The target is a nucleotidyltransferase from Bacteroides reticulotermitis, possibly one domain of it: MDKSKMKLITKLFEDIIEFNATHATDLFFGYCPHIRAVWFRGFAGGWNYKNDSPDLDFTFYYDGALASNPEKLNEVYKYMEDSK

The starting binder is an antibody Fv: VH: EVQLQESGPSLVKPSQTLSLTCSVTGDSITRNYWSWIRKFPGNKLEYMGYISALGRTDYHPSLKSRISITRDTSKNQYYLQLNSVTTEDTATYYCARTFRFYWGQGTSVTVSS VL: DIVLTQSPATLSVTPGDSVSLSCRASQSILLGIHWYQQKSHESPRLLIKYTSELNSGIPSRFSGSGSGTDFTLSINSVETEDFGMYFCQQADYSDPTFGGGTKLEIK

Modelled complex:
């Protein structure tokens, strides 16, 4: 992962942590180095046994032949902006 | 709807501290990021820094030695302190919510003797 | 820091003209940019977010495009209420720098 993408993804994780502390929505994220990806799952109103279908389910491949366009990370910021 | 309103002195003497207040209605300052932005004569905008939902601050490197952003959650207000001002700090100061970019009306501050 | 250079500095037009405003970055922008309008004695108003997404309540005559280092705000058939300053801002929240602005004025 190049330095620019690392800075961007690190800031996004920090922003998600801040978001989760202050919103009912639960936004999960993870780092999968073996496939060179980060992933995001959002659950409006919070995750529980009755609400276990995400309304955001997104994987971002940060390098390799199938690397995602970095602007796709804006979908996560838009999700946070639209959430209650 | 979210509204932000700046208040504070319109004139500050060189070497003194500029202190501004942002009063927020329609949202809690314990949610989202709350920033200060200024516009210089000549229309250049400068992002100064923010205070986060959890009370963490991050400042533009050029201002880090003399800026402080604080808050009072019981009043739903956040504050700018800019130390050791010079005439180059003359600007219109805006408070803003980072996400959805709600801006205050702006307050004009002149630094002169 | 990334420098955003807007051009032209001033653009003089007649209502009904179609115009394009440029925002050029000193290095590649990963998340794109936001565009703001500021009329005299008003606070900035968000027009376009994330390069091309029209903000709620903004007329469809506004559009945004670009990638990498080159970004454009287009106004299709300028109306009298469109005159004022236009700013671009980097969408990367770790480095939210602004361009120097373009003044759109009546010819």
């Amino acid at each position: 992962m190049d330095k620019s993408k690392m800075k961007l993804i690190t800031k996004l994780f920090e922003d998600i942590i801040e978001f989760n502390a202050t919103h009912a929505t639960d936004l999960f994220f993870g780092y999968c180095p073996h496939i060179r990806a980060v992933w995001f799952r959002g659950f409006a109103g919070g995750w529980n046994y009755k609400n276990d279908s995400p309304d955001l389910d997104f994987t971002f491949y940060y390098d390799g032949a199938l690397a995602s366009n970095p602007e796709k990370l804006n979908e996560v910021y838009k999700y946070m902006e639209d959430s209650k | 709807e979210v509204q932000l309103q700046e208040s504070g002195p319109s004139l500050v003497k060189p070497s003194q501290t500029l202190s501004l207040t942002c009063s927020v209605t329609g949202d809690s300052i314990t949610r989202n990021y709350w920033s200060w932005i200024r516009k210089f004569p000549g229309n250049k905008l400068e992002y100064m820094g923010y205070i986060s939902a959890l009370g963490r601050t991050d400042y533009h490197p050029s201002l880090k030695s003399r800026i402080s952003i604080t808050r009072d959650t019981s009043k739903n207000q956040y504050y700018l302190q800019l130390n050791s001002v010079t005439t180059e700090d003359t600007a219109t100061y805006y408070c803003a919510r980072t996400f959805r970019f709600y801006w205050g009306q702006g307050t004009s501050v002149t630094v002169s003797s | 820091d990334i420098v955003l250079t807007q051009s032209p500095a001033t653009l003089s037009v007649t209502p009904g003209d179609s115009v394009s405003l440029s925002c050029r970055a000193s290095q590649s922008i990963l998340l794109g940019i936001h565009w703001y309008q500021q009329k005299s004695h008003e606070s900035p108003r968000l027009l376009i977010k994330y390069t091309s997404e029209l903000n709620s309540g903004i007329p469809s005559r506004f559009s945004g495009s670009g990638s990498g280092t080159d970004f454009t705000l287009s106004i299709n058939s300028v109306e009298t209420e469109d005159f004022g300053m236009y700013f671009c801002q980097q969408a990367d929240y770790s480095d939210p720098t602004f361009g120097g602005g373009t003044k759109l004025e009546i010819k």

The site is largely helical. One stretch of the target presents Lys11, Glu14, Asp15 and Glu18, mainly to the heavy chain. Another presents Asn74, Tyr77, Lys78 and Glu81, mainly to the light chain, which also covers target Leu8. Numbering is sequential along each chain and follows no antibody scheme. All complexes are modeled, and all binding outcomes are predictions drawn from them.

## Variant 1: Heavy-chain 33, light-chain 94

Asparagine goes in place of heavy-chain Tyr33, which hydrogen-bonds to target Asp15 and rests against Glu18, and glutamate in place of light-chain Ser94, which touches target Lys11. When it comes to this pair, predicted binding gets much worse. No reliable pose emerges, but asparagine may be too short to reach the tyrosine's partners.

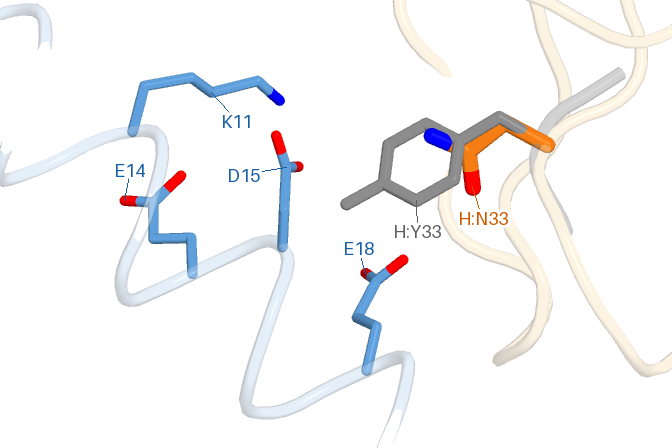
Asparagine (orange) in place of heavy-chain Tyr33 (gray), with target Lys11, Glu14, Asp15 and Glu18 (blue). Each close-up shows one of several predicted models, with close polar atoms joined by dashes; the description keeps to bonds found in a majority of the models.

## Variant 2: Light-chain 32 and 51

The light chain takes aspartate in place of Gly32 and glycine in place of Thr51; both old residues graze target Glu71. Predicted affinity, set against the running best, comes out far behind. The new contacts are uncertain, though aspartate could repel that glutamate.

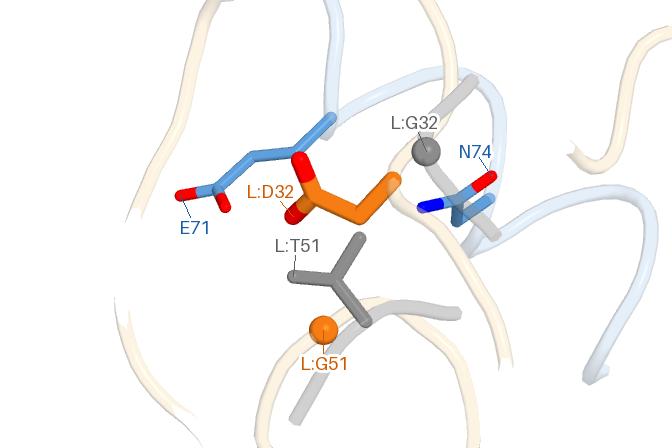
Aspartate and glycine in place of light-chain Gly32 and Thr51, with target Glu71 and Asn74.

## Variant 3: Heavy-chain 54, light-chain 53

Alanine stands in place of heavy-chain Leu54, which lies against target Glu18 and Ala21, and aspartate in place of light-chain Glu53, which forms a salt bridge with target Lys78. Carrying both, the binder is predicted to bind worse than the running best. Its placement is unclear; either shorter side chain might lose contact.

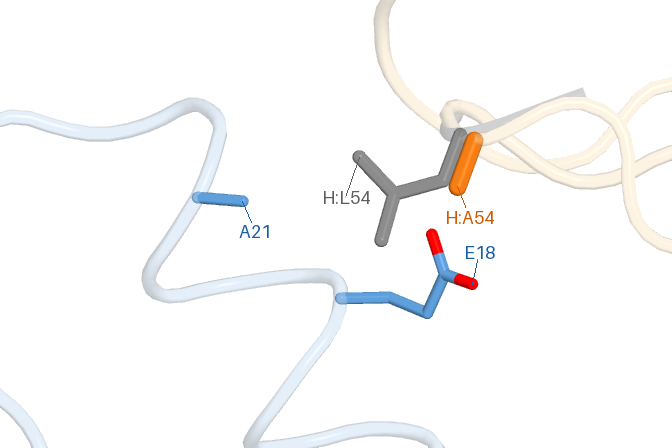
Alanine in place of heavy-chain Leu54, with target Glu18 and Ala21.

## Variant 4: Heavy-chain 52 and 100

The heavy chain takes lysine in place of Ser52, a hydrogen-bond partner of target Glu18, and tyrosine in place of Arg100, which brushes target Glu81 and Asp82. The prediction is a steep decline from the running best, without a dependable pose. Lysine complements glutamate in charge, but may not fit where serine does.

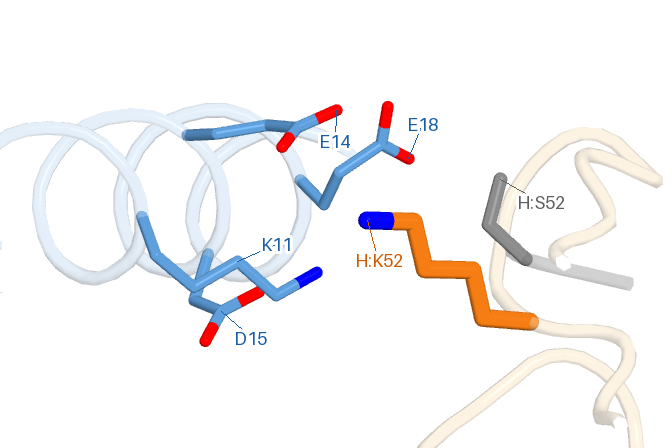
Lysine in place of heavy-chain Ser52, with target Glu14, Asp15 and Glu18.

## Variant 5: Heavy-chain 50 and 54

This heavy chain has glutamine in place of Tyr50, which hydrogen-bonds to target Lys11, and arginine in place of Leu54, the cover for target Glu18 and Ala21. The change seems to hurt predicted binding. The geometry is unresolved, but added positive charge apparently fails to repay what is removed.

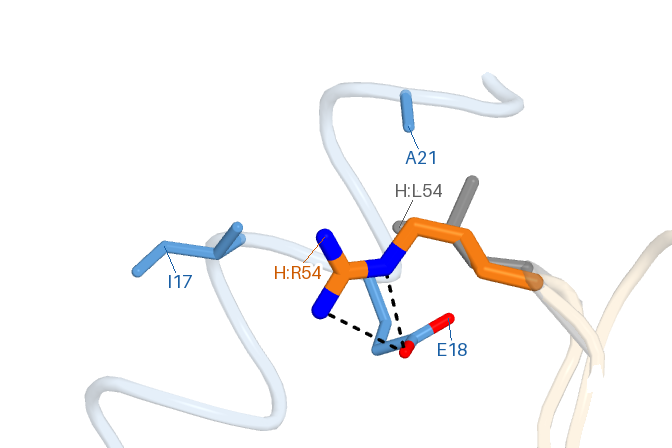
Arginine in place of heavy-chain Leu54, with target Ile17, Glu18 and Ala21.

## Variant 6: Heavy-chain 53 and 100, light-chain 31

The heavy chain takes asparagine in place of Ala53, whose backbone bonds to target Glu18, and tyrosine in place of Arg100, beside target Glu81. Tryptophan goes in place of light-chain Leu31, which nestles against target Leu8 and Asn74. The trio is worth a look, because it greatly impairs predicted binding. With no trustworthy pose, crowding by tryptophan is only one possible cause.

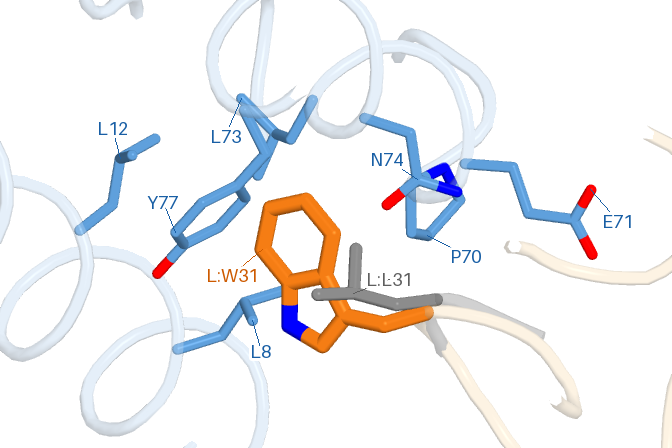
Tryptophan in place of light-chain Leu31, overlaid on the earlier pose, with target Leu8, Asn74 and Tyr77.

## Variant 7: Heavy-chain 33, light-chain 53

Phenylalanine comes in place of heavy-chain Tyr33, the partner of target Asp15, and glutamine in place of light-chain Glu53, the partner of target Lys78. Now modeled binding gets much worse, and the pose is uncertain. Both mutations preserve shape, so the missing hydroxyl, the missing charge, or both probably matter.

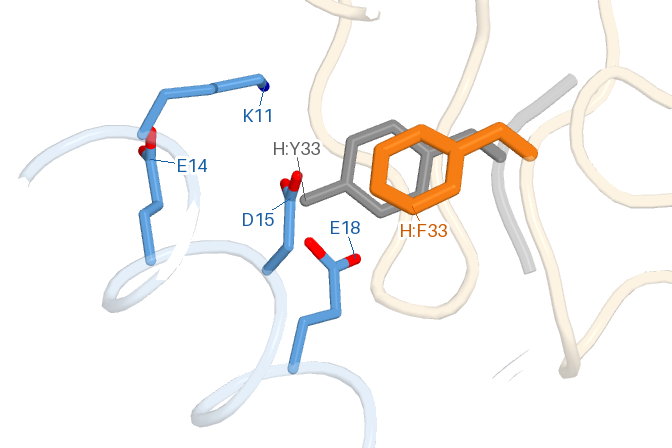
Phenylalanine in place of heavy-chain Tyr33, with target Asp15 and Glu18.

## Variant 8: Heavy-chain 32, light-chain 29

Tyrosine goes in place of heavy-chain Asn32 and alanine in place of light-chain Ile29; neither old residue steadily touches the target. Predicted affinity comes out ahead, and this becomes the running best.

The tyrosine only skims target His23 and Ser83, and the alanine makes no steady contact. Elsewhere, hydrogen bonds appear from heavy-chain Arg31 to target His23 and from light-chain Thr51 to target Glu71, while some packing against target Lys5 and Lys78 goes. The benefit may come indirectly, through loop shape.

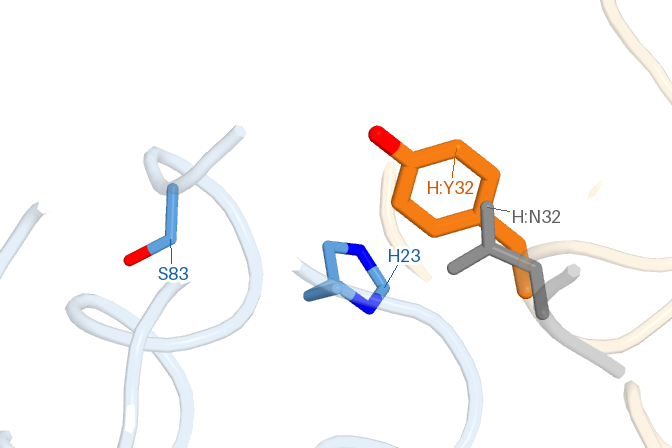
Tyrosine in place of heavy-chain Asn32, with target His23 and Ser83.

## Variant 9: Heavy-chain 31, light-chain 93

Serine stands in place of heavy-chain Arg31, now bonded to target His23, and aspartate in place of light-chain Tyr93, which leans on target Tyr77. Carrying these, the binder is expected to bind much like the running best, which stays unchanged.

The serine grazes target Thr22 and His23, the aspartate has no steady partner, and heavy-chain Tyr50 loses its bond to target Lys11. The lost contacts appear dispensable here.

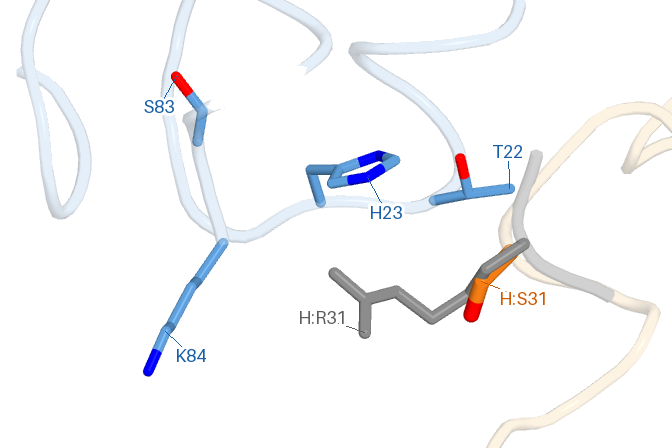
Serine in place of heavy-chain Arg31, with target Thr22 and His23.

## Variant 10: Heavy-chain 32, light-chain 31

Aspartate comes in place of heavy-chain Tyr32, at the edge of target His23 and Ser83, and phenylalanine in place of light-chain Leu31, against target Leu8 and Asn74. Computed affinity shows a large decline from the running best. No pose is secure, but a second setback involving an aromatic at light-chain 31 suggests limited room.

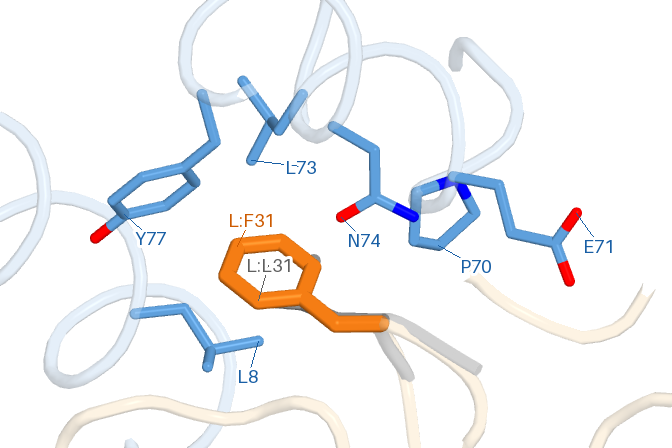
Phenylalanine in place of light-chain Leu31, with target Leu8, Asn74 and Tyr77.

## Variant 11: Heavy-chain 33, light-chain 32

Aspartate goes in place of heavy-chain Tyr33, which bonds to target Asp15, and threonine in place of light-chain Gly32, just touching target Glu71. The change seems to hurt predicted binding badly. Contacts cannot be assigned; repulsion between aspartates and crowding at the former glycine are both plausible.

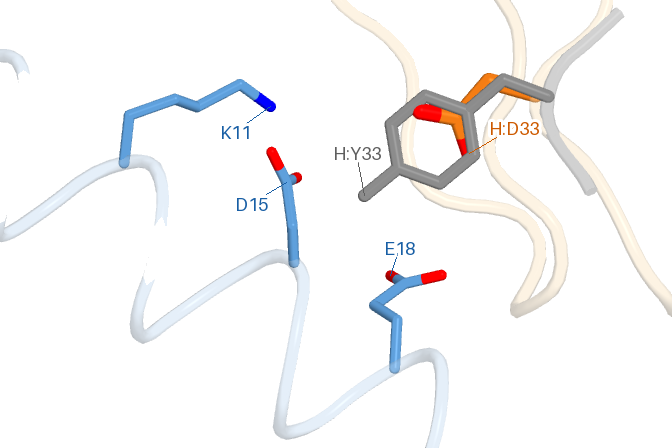
Aspartate in place of heavy-chain Tyr33, overlaid on the earlier pose, with target Lys11, Asp15 and Glu18.

## Variant 12: Light-chain 53 and 93

The light chain takes threonine in place of Glu53, salt-bridged to target Lys78, and aspartate in place of Tyr93, against target Tyr77. This pair deserves attention because it improves predicted binding, and both mutations are kept.

The threonine hydrogen-bonds to target Lys78 and packs against it, while the aspartate brushes target Lys11. Light-chain Tyr50 gains contact with target Tyr77, and heavy-chain Tyr50 loses its bond to target Lys11. Since the same aspartate appears in the neutral variant 9, threonine is the likelier contributor, though neither variant isolates it.

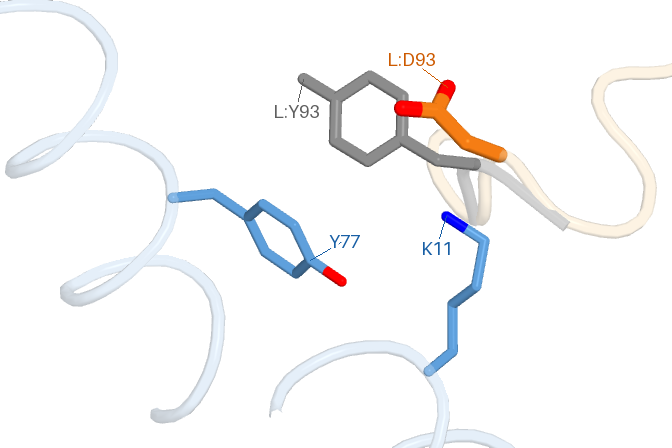
Aspartate in place of light-chain Tyr93, with target Lys11 and Tyr77.

## Variant 13: Heavy-chain 30, 98 and 101

The heavy chain takes methionine in place of Thr30, glutamine in place of Thr98 and glycine in place of Phe101. Thr30 grazes target Thr22, Phe101 grazes target Glu81, and Thr98 has no steady contact. Here predicted binding gets better, and all three carry forward. The methionine still only grazes target Thr22 and the others hold no steady contact, so the contacts leave the gain unexplained.

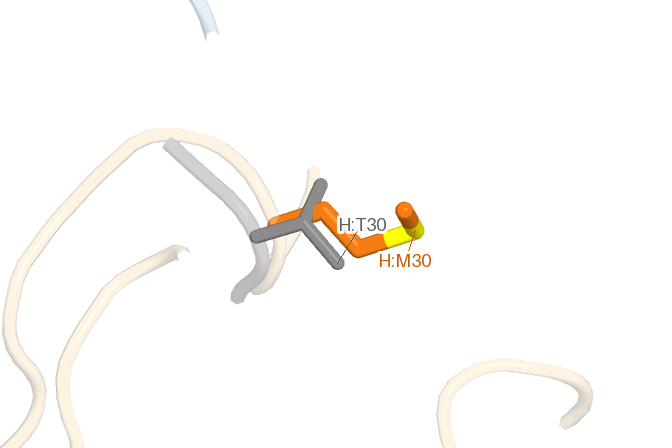
Methionine in place of heavy-chain Thr30, with no target residue close enough to draw.

## Variant 14: Heavy-chain 54, light-chain 30

Arginine stands in place of heavy-chain Leu54, over target Glu18 and Ala21, and tyrosine in place of light-chain Leu30, against target Leu8 and Pro70. Predicted affinity comes out far behind the running best. No convincing pose results; these patches may prefer leucine to larger, more polar side chains.

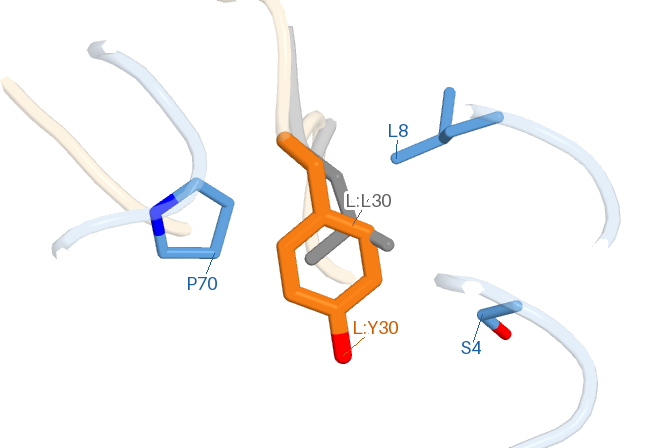
Tyrosine in place of light-chain Leu30, with target Ser4, Leu8 and Pro70.

## Variant 15: Light-chain 50 and 53

This light chain has histidine in place of Tyr50, which spans target Asn74, Tyr77 and Lys78, and tryptophan in place of Thr53, bonded to target Lys78. Carrying both, the binder is predicted to bind far worse than the running best.

The histidine hydrogen-bonds to target Asn74 and Glu81, and the tryptophan lies across target Asn74, Glu75 and Lys78. These contacts apparently cannot replace the tyrosine's packing and the threonine's hydrogen bond.

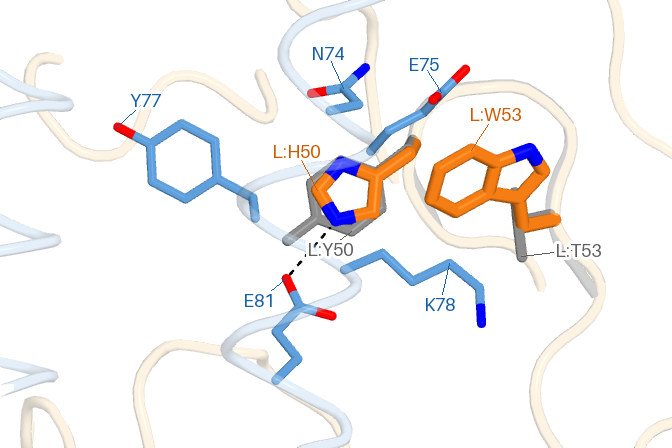
Histidine and tryptophan in place of light-chain Tyr50 and Thr53, with target Asn74, Tyr77, Lys78 and Glu81.

## Variant 16: Light-chain 52 and 55

The light chain takes asparagine in place of Ser52 and histidine in place of Asn55, both positions without steady target contact. The prediction is an improvement over the running best, and both are kept. Neither new residue steadily engages the target, so contacts offer no explanation.

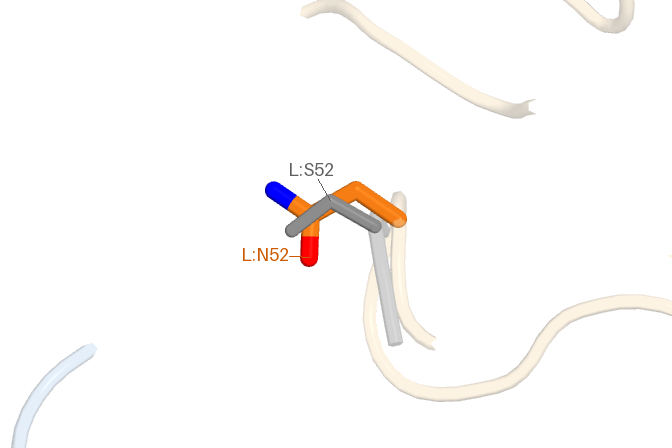
Asparagine in place of light-chain Ser52, with no target residue close enough to draw.

## What the target wants

The overall best is variant 16, predicted to bind far better than the start: VH: EVQLQESGPSLVKPSQTLSLTCSVTGDSIMRYYWSWIRKFPGNKLEYMGYISALGRTDYHPSLKSRISITRDTSKNQYYLQLNSVTTEDTATYYCARQFRGYWGQGTSVTVSS VL: DIVLTQSPATLSVTPGDSVSLSCRASQSALLGIHWYQQKSHESPRLLIKYTNTLHSGIPSRFSGSGSGTDFTLSINSVETEDFGMYFCQQADDSDPTFGGGTKLEIK

It accumulates heavy-chain Met30, Tyr32, Gln98 and Gly101, and light-chain Ala29, Asn52, Thr53, His55 and Asp93.

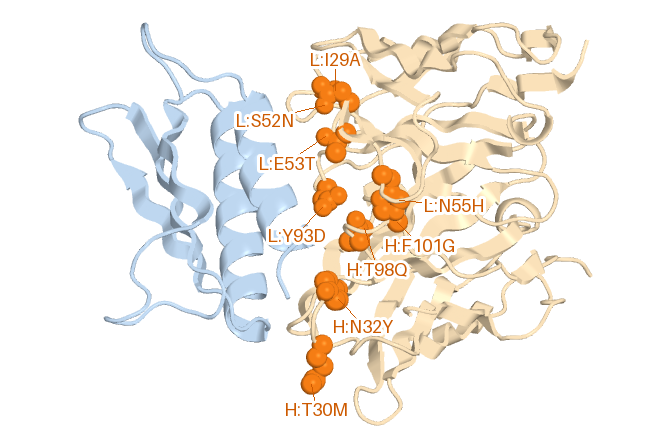
The final complex, with the target pale blue, the binder pale orange and mutated side chains as orange spheres.

On the heavy chain, the predictions favor keeping the partners of the target's acidic stretch: Tyr33 with its hydroxyl for target Asp15, Arg56 for target Glu14, and small Ser52 plus the backbone of Ala53 and Leu54 for target Glu18. Heavy-chain Phe99, never varied, covers target Tyr77 and Glu81. In the final model, heavy-chain Arg100 and light-chain Lys49 also engage that glutamate.

On the light chain, they favor leucines at 30 and 31 around target Leu8, tyrosine at 50 across target Asn74, Tyr77 and Lys78, and a compact hydrogen-bonding threonine at 53 for target Lys78.

Because mutations come in groups, the cautions are inferences. The predictions disfavor replacing heavy-chain Tyr33 or Leu54, putting aromatics at light-chain 30 or 31, and enlarging heavy-chain Ser52 or light-chain Gly32. They favor preserving this core and varying the loop positions around it.